Biochemist: The target is CRISPR system Cmr subunit Cmr1-2 from Pyrococcus furiosus.

Target sequence: MYEAIFDLEAITPLFMRGADARSPEFSSASVKGVMRWWFRALAGGYFGNNIEALKEVEEKIFGSTRNKSRVFVRAEVEDVKKGNIYRQASSWADKTIIVWSEYVDYFFFSVLDKRRNRKTKKIDIKTRFEYFDVGSKFSISLSSTDERYFRLAEASLWMTINLGGFGFRARRGAGSLKVQMLREMLL

Starting nanobody, numbered sequentially: QLQLVESGGGLVQAGGSLRLSCTASGSTFLMGWFRQGPGKEREFVAVIFVEVGITYYVDSVKGRFTISRDNAKNTLYLQMNSLKSEDTAVYYCAAVNRRRLHGFYWGKGTRVTVSS

All structures and binding outcomes here are computed, not measured.

The first candidate makes V52->D and R98->N in the binder. V52 touches target R151 and L152, while R98 forms salt bridges with target E154 and E184. What happens?

Structural biologist: Predicted binding is greatly reduced, with no reliable pose. Losing those bridges or charging a hydrophobic contact could be responsible.

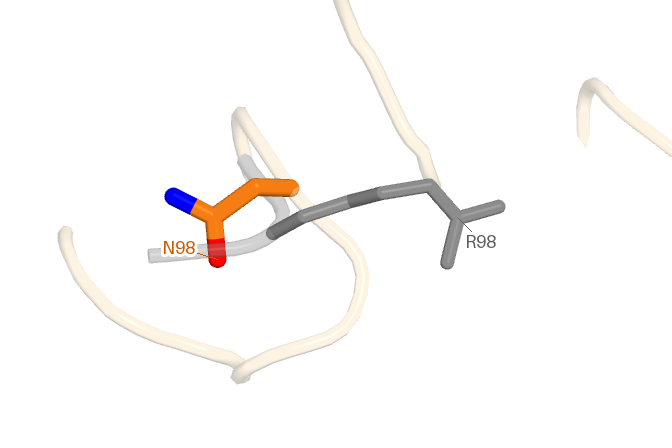
R98->N, with the old binder overlaid on the new pose; throughout, old side chains are gray, new ones orange and any target residues blue. Each close-up shows one of several predicted models, with close polar atoms joined by dashes; the text follows the consensus of the predictions, so the two can differ.

Biochemist: Next are L30->A, E51->D, I54->V and G103->Y. On the target's helices, the first three touch W158, R151, and L42 with Y46, respectively; G103 has no steady partner.

Structural biologist: Predicted binding is improved, making this the parent for further mutations. D51 retains the R151 salt bridge, V54 keeps L42, and binder V47 reaches target M159. Neither A30 nor Y103 makes steady contact. Smaller side chains may allow closer seating.

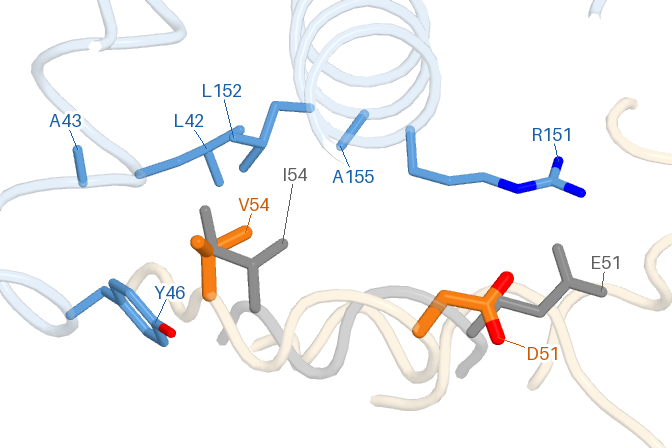
I54->V and E51->D with target L42, Y46 and R151.

Biochemist: What about D51->E, V96->T and H102->S? The old residues meet target R151, W158 and V179, respectively.

Structural biologist: This becomes the parent, with slightly improved predicted binding. E51 and T96 keep those partners, while S102 hydrogen-bonds to target N162 and the V179 backbone. Its small hydroxyl group may suit that polar spot.

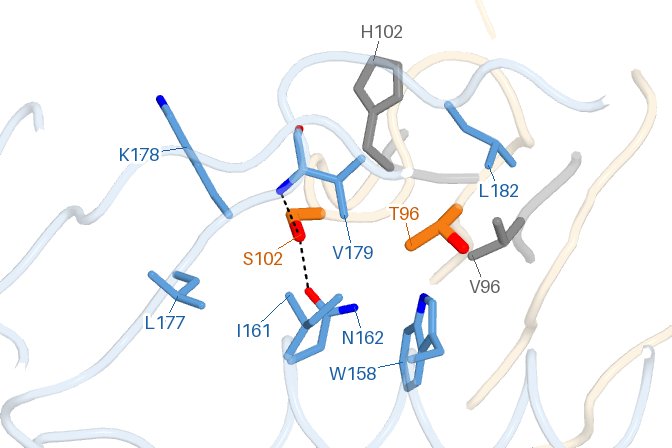
H102->S and V96->T with target W158, N162 and V179.

Biochemist: Now V47->L, R98->M, L101->I and S102->Q. V47 and L101 both lie against target W158, R98 has its salt bridges, and S102 its hydrogen bonds.

Structural biologist: Predicted binding is reduced. Q102 still bonds to the target backbone, but neutral M98 cannot form salt bridges, L47 loses target M159, and I101 loses target F6. Any of these could matter.

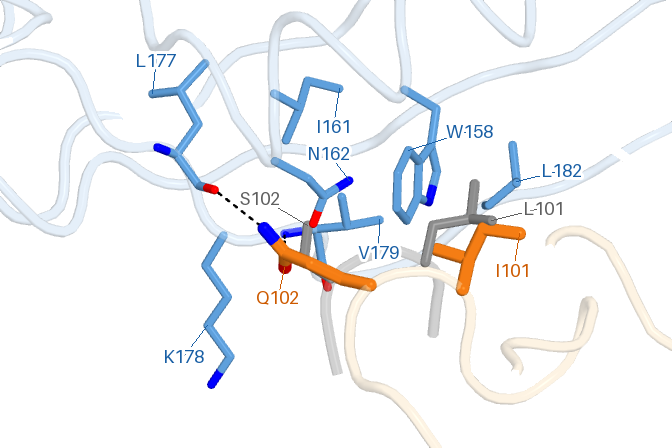
S102->Q and L101->I with target W158, L177 and V179.

Biochemist: And F29->Y with S102->H? F29 rests on target E154 and W158; S102 bonds to target N162 and V179.

Structural biologist: The pair reduces predicted binding. Y29 adds a hydrogen bond to the target's A155 backbone, but H102 lacks serine's bonds and binder R98 loses its E154 bridge, probably outweighing that gain.

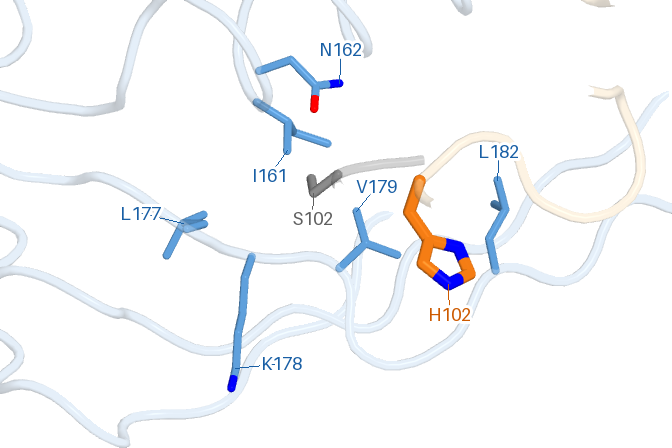
S102->H with target N162 and V179.

Biochemist: Suppose F29->Y comes with A30->L and V54->A. F29 and A30 share target W158, and V54 touches target L42 and Y46.

Structural biologist: Predicted binding is reduced. Those contacts persist, but the binder shifts and its V47 and T96 leave W158. Extra bulk near that tryptophan may contribute.

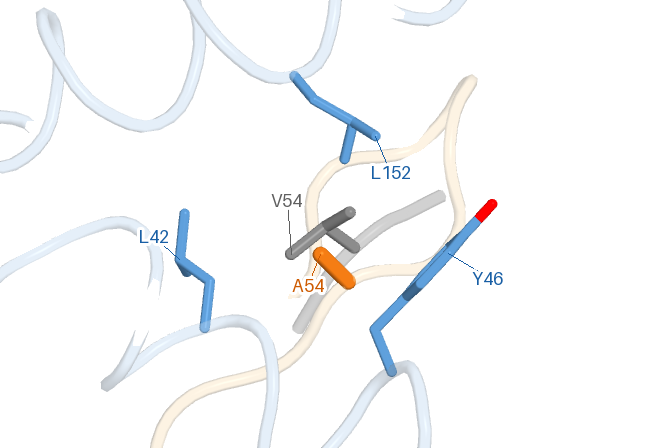
V54->A with target L42, Y46 and L152.

Biochemist: How do V52->Q and R98->N fare? V52 sits against target R151 and L152, and R98 pairs with target E154 and E184.

Structural biologist: Predicted binding is sharply reduced, and the pose is uncertain. Sharing R98->N with the first candidate suggests the bridges matter, though both candidates also make position 52 polar.

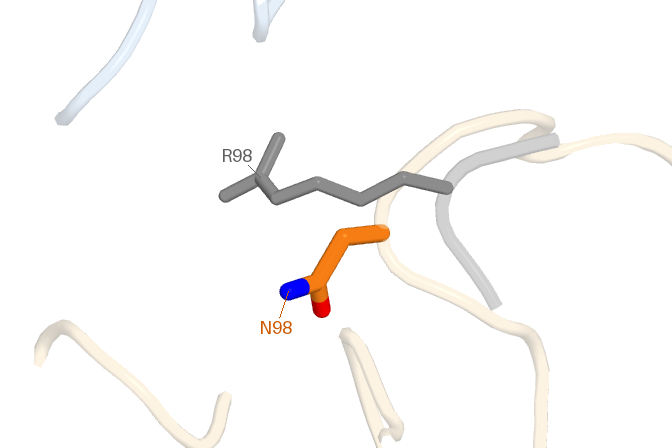
R98->N, with the old binder overlaid on the new pose.

Biochemist: Take F29->Y, A30->L, E51->D and V54->L. F29 and A30 contact target W158, E51 bridges to target R151, and V54 meets target L42 and Y46.

Structural biologist: Predicted binding is essentially unchanged, so the parent stays. In a shifted pose, D51 only grazes R151, while L54 reaches target L42 and L152. New hydrophobic packing may offset the lost bridge.

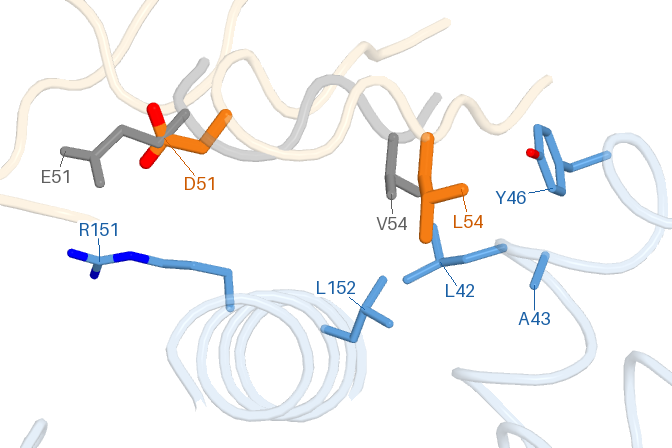
V54->L and E51->D with target L42, R151 and L152.

Biochemist: Then F49->L, Y56->A, T96->Q and R98->M? F49 covers target A155, W158 and M159; Y56 covers target W38, A41 and M159. T96 touches W158, and R98 holds its bridges.

Structural biologist: Predicted binding is greatly reduced, without a dependable pose. Removing aromatic packing and charge pairing together probably strips away too much interface.

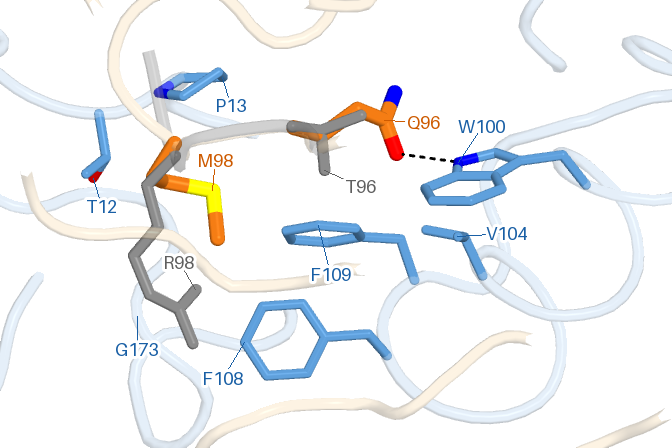
R98->M and T96->Q, with the old binder overlaid on the new pose, near target W100, F108 and F109.

Biochemist: Consider R99->S and L101->R in the binder's CDR3 loop. R99 brushes target L182; L101 nestles among target F6, W158, V179 and L182.

Structural biologist: Predicted binding is improved, giving a new parent. The pose shifts: R101 forms a salt bridge with D7 on a target strand, binder F29 reaches F6, and binder T96 hydrogen-bonds to W158. S99 has no steady partner. The new interactions apparently outweigh leucine's packing.

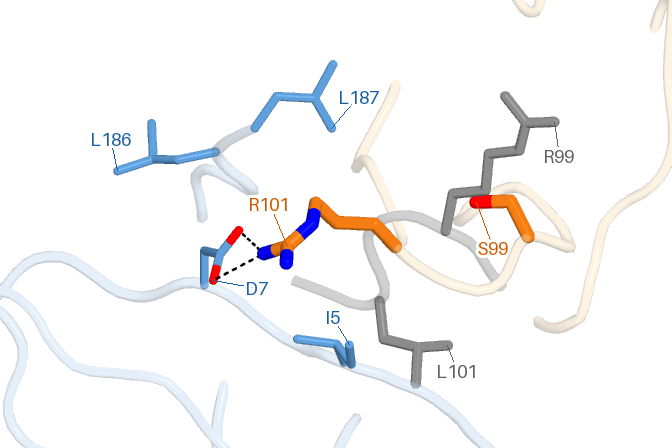
L101->R and R99->S, with the old binder overlaid on the new pose, near target I5 and D7.

Biochemist: What of A30->L, V52->I, V54->A and R101->L? Their current target partners are W158, R151, L42 with Y46, and D7, respectively.

Structural biologist: They strongly reduce predicted binding, leaving no trustworthy pose. Leucine cannot pair with D7's charge, a plausible cause, though the other mutations may contribute.

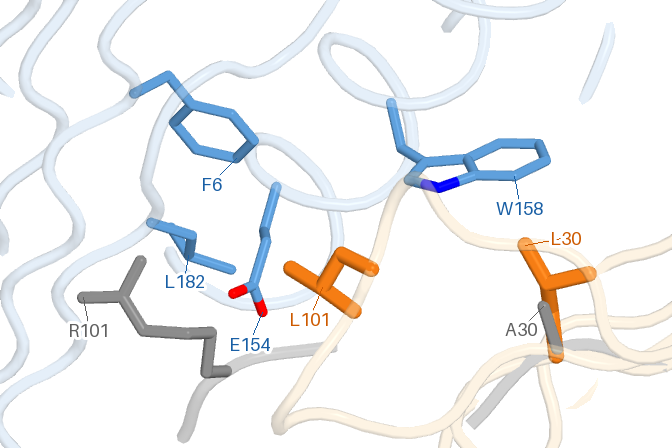
R101->L and A30->L, with the old binder overlaid on the new pose, near target F6 and W158.

Biochemist: Now T96->V, S102->H and Y103->G. T96 hydrogen-bonds to target W158, S102 pairs backbone to backbone with target I5, and Y103 touches target L186.

Structural biologist: Predicted binding is greatly reduced. The binder moves; V96 touches W158 without a hydrogen bond, and H102 and G103 have no lasting contacts. The replaced residues probably help hold CDR3 in place together.

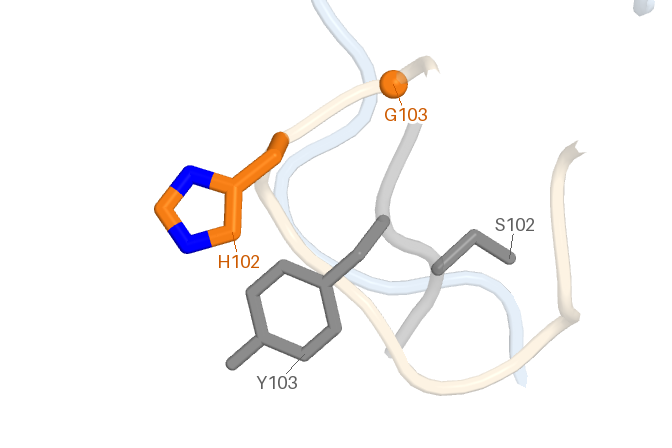
S102->H and Y103->G, with the old binder overlaid on the new pose.

Biochemist: And A30->L with R98->Y? A30 touches target W158, and R98 bridges to target E154.

Structural biologist: Predicted binding is much reduced, and no convincing pose emerges. Tyrosine cannot supply arginine's charge, and leucine may crowd W158.

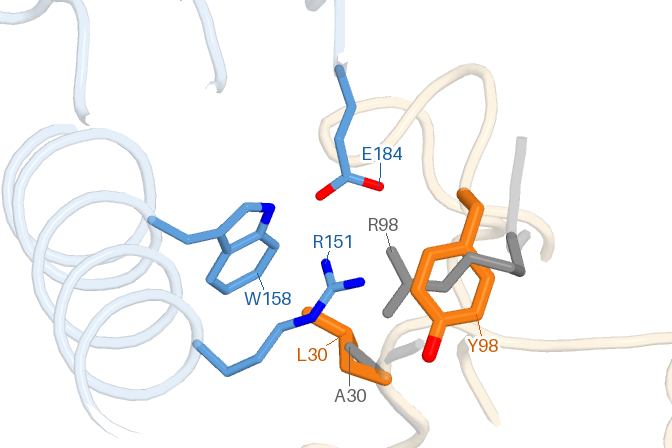
R98->Y and A30->L, with the old binder overlaid on the new pose, near target R151, W158 and E184.

Biochemist: What about just F29->Y and A30->L? Both old residues touch target W158, and F29 also meets target F6 and E154.

Structural biologist: Together they greatly reduce predicted binding. L30 keeps W158, but the pose shifts and Y29 only skims the helix. This parent may have little room there, although an earlier one tolerates the pair alongside other mutations.

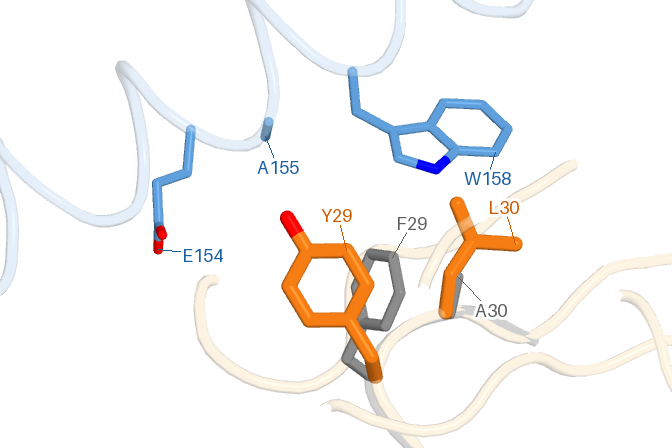
F29->Y and A30->L, with the old binder overlaid on the new pose, near target E154, A155 and W158.

Biochemist: How about F29->L and V54->A? F29 spans target F6, E154 and W158; V54 spans target L42 and Y46.

Structural biologist: Predicted binding is sharply reduced. The binder shifts, L29 keeps only E154, A54 keeps only Y46, and binder R98 loses its bridge. Both replacements may be too small to span their patches.

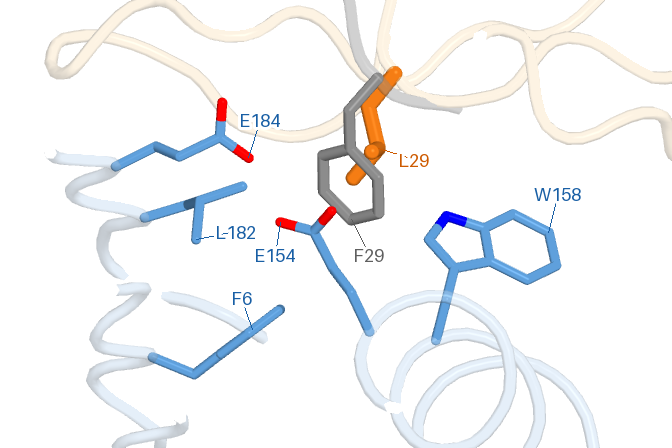
F29->L with target F6, E154 and W158.

Biochemist: Which design is best overall?

Structural biologist: The tenth candidate, whose predicted binding is greatly improved over the start. It carries L30->A, I54->V, V96->T, R99->S, L101->R, H102->S and G103->Y, and its interface is confidently modelled.

Final sequence: QLQLVESGGGLVQAGGSLRLSCTASGSTFAMGWFRQGPGKEREFVAVIFVEVGVTYYVDSVKGRFTISRDNAKNTLYLQMNSLKSEDTAVYYCAATNRSRRSYFYWGKGTRVTVSS

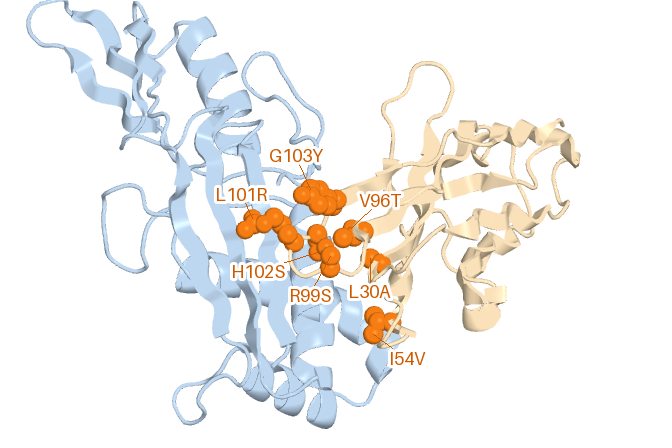
The final complex, with the target pale blue, the binder pale orange and side chains differing from the start as orange spheres.

Biochemist: So what does this target want from a binder?

Structural biologist: The predictions favor hydrophobic cover for its helices: binder F29, F49 and F104 around target W158, Y56 against target W38 and M159, and valines at 52 and 54. Beside W158, they favor a small A30 and a hydrogen-bonding T96.

They also favor binder arginines at 98, 100 and 101, pairing with target E154, E3 and D7, while binder R100 and S102 form backbone hydrogen bonds with target I5.

They disfavor replacing binder F29 or R98, making position 52 polar, shrinking 54 to alanine or restoring histidine at 102. Every candidate combines mutations, so these individual preferences remain inferences.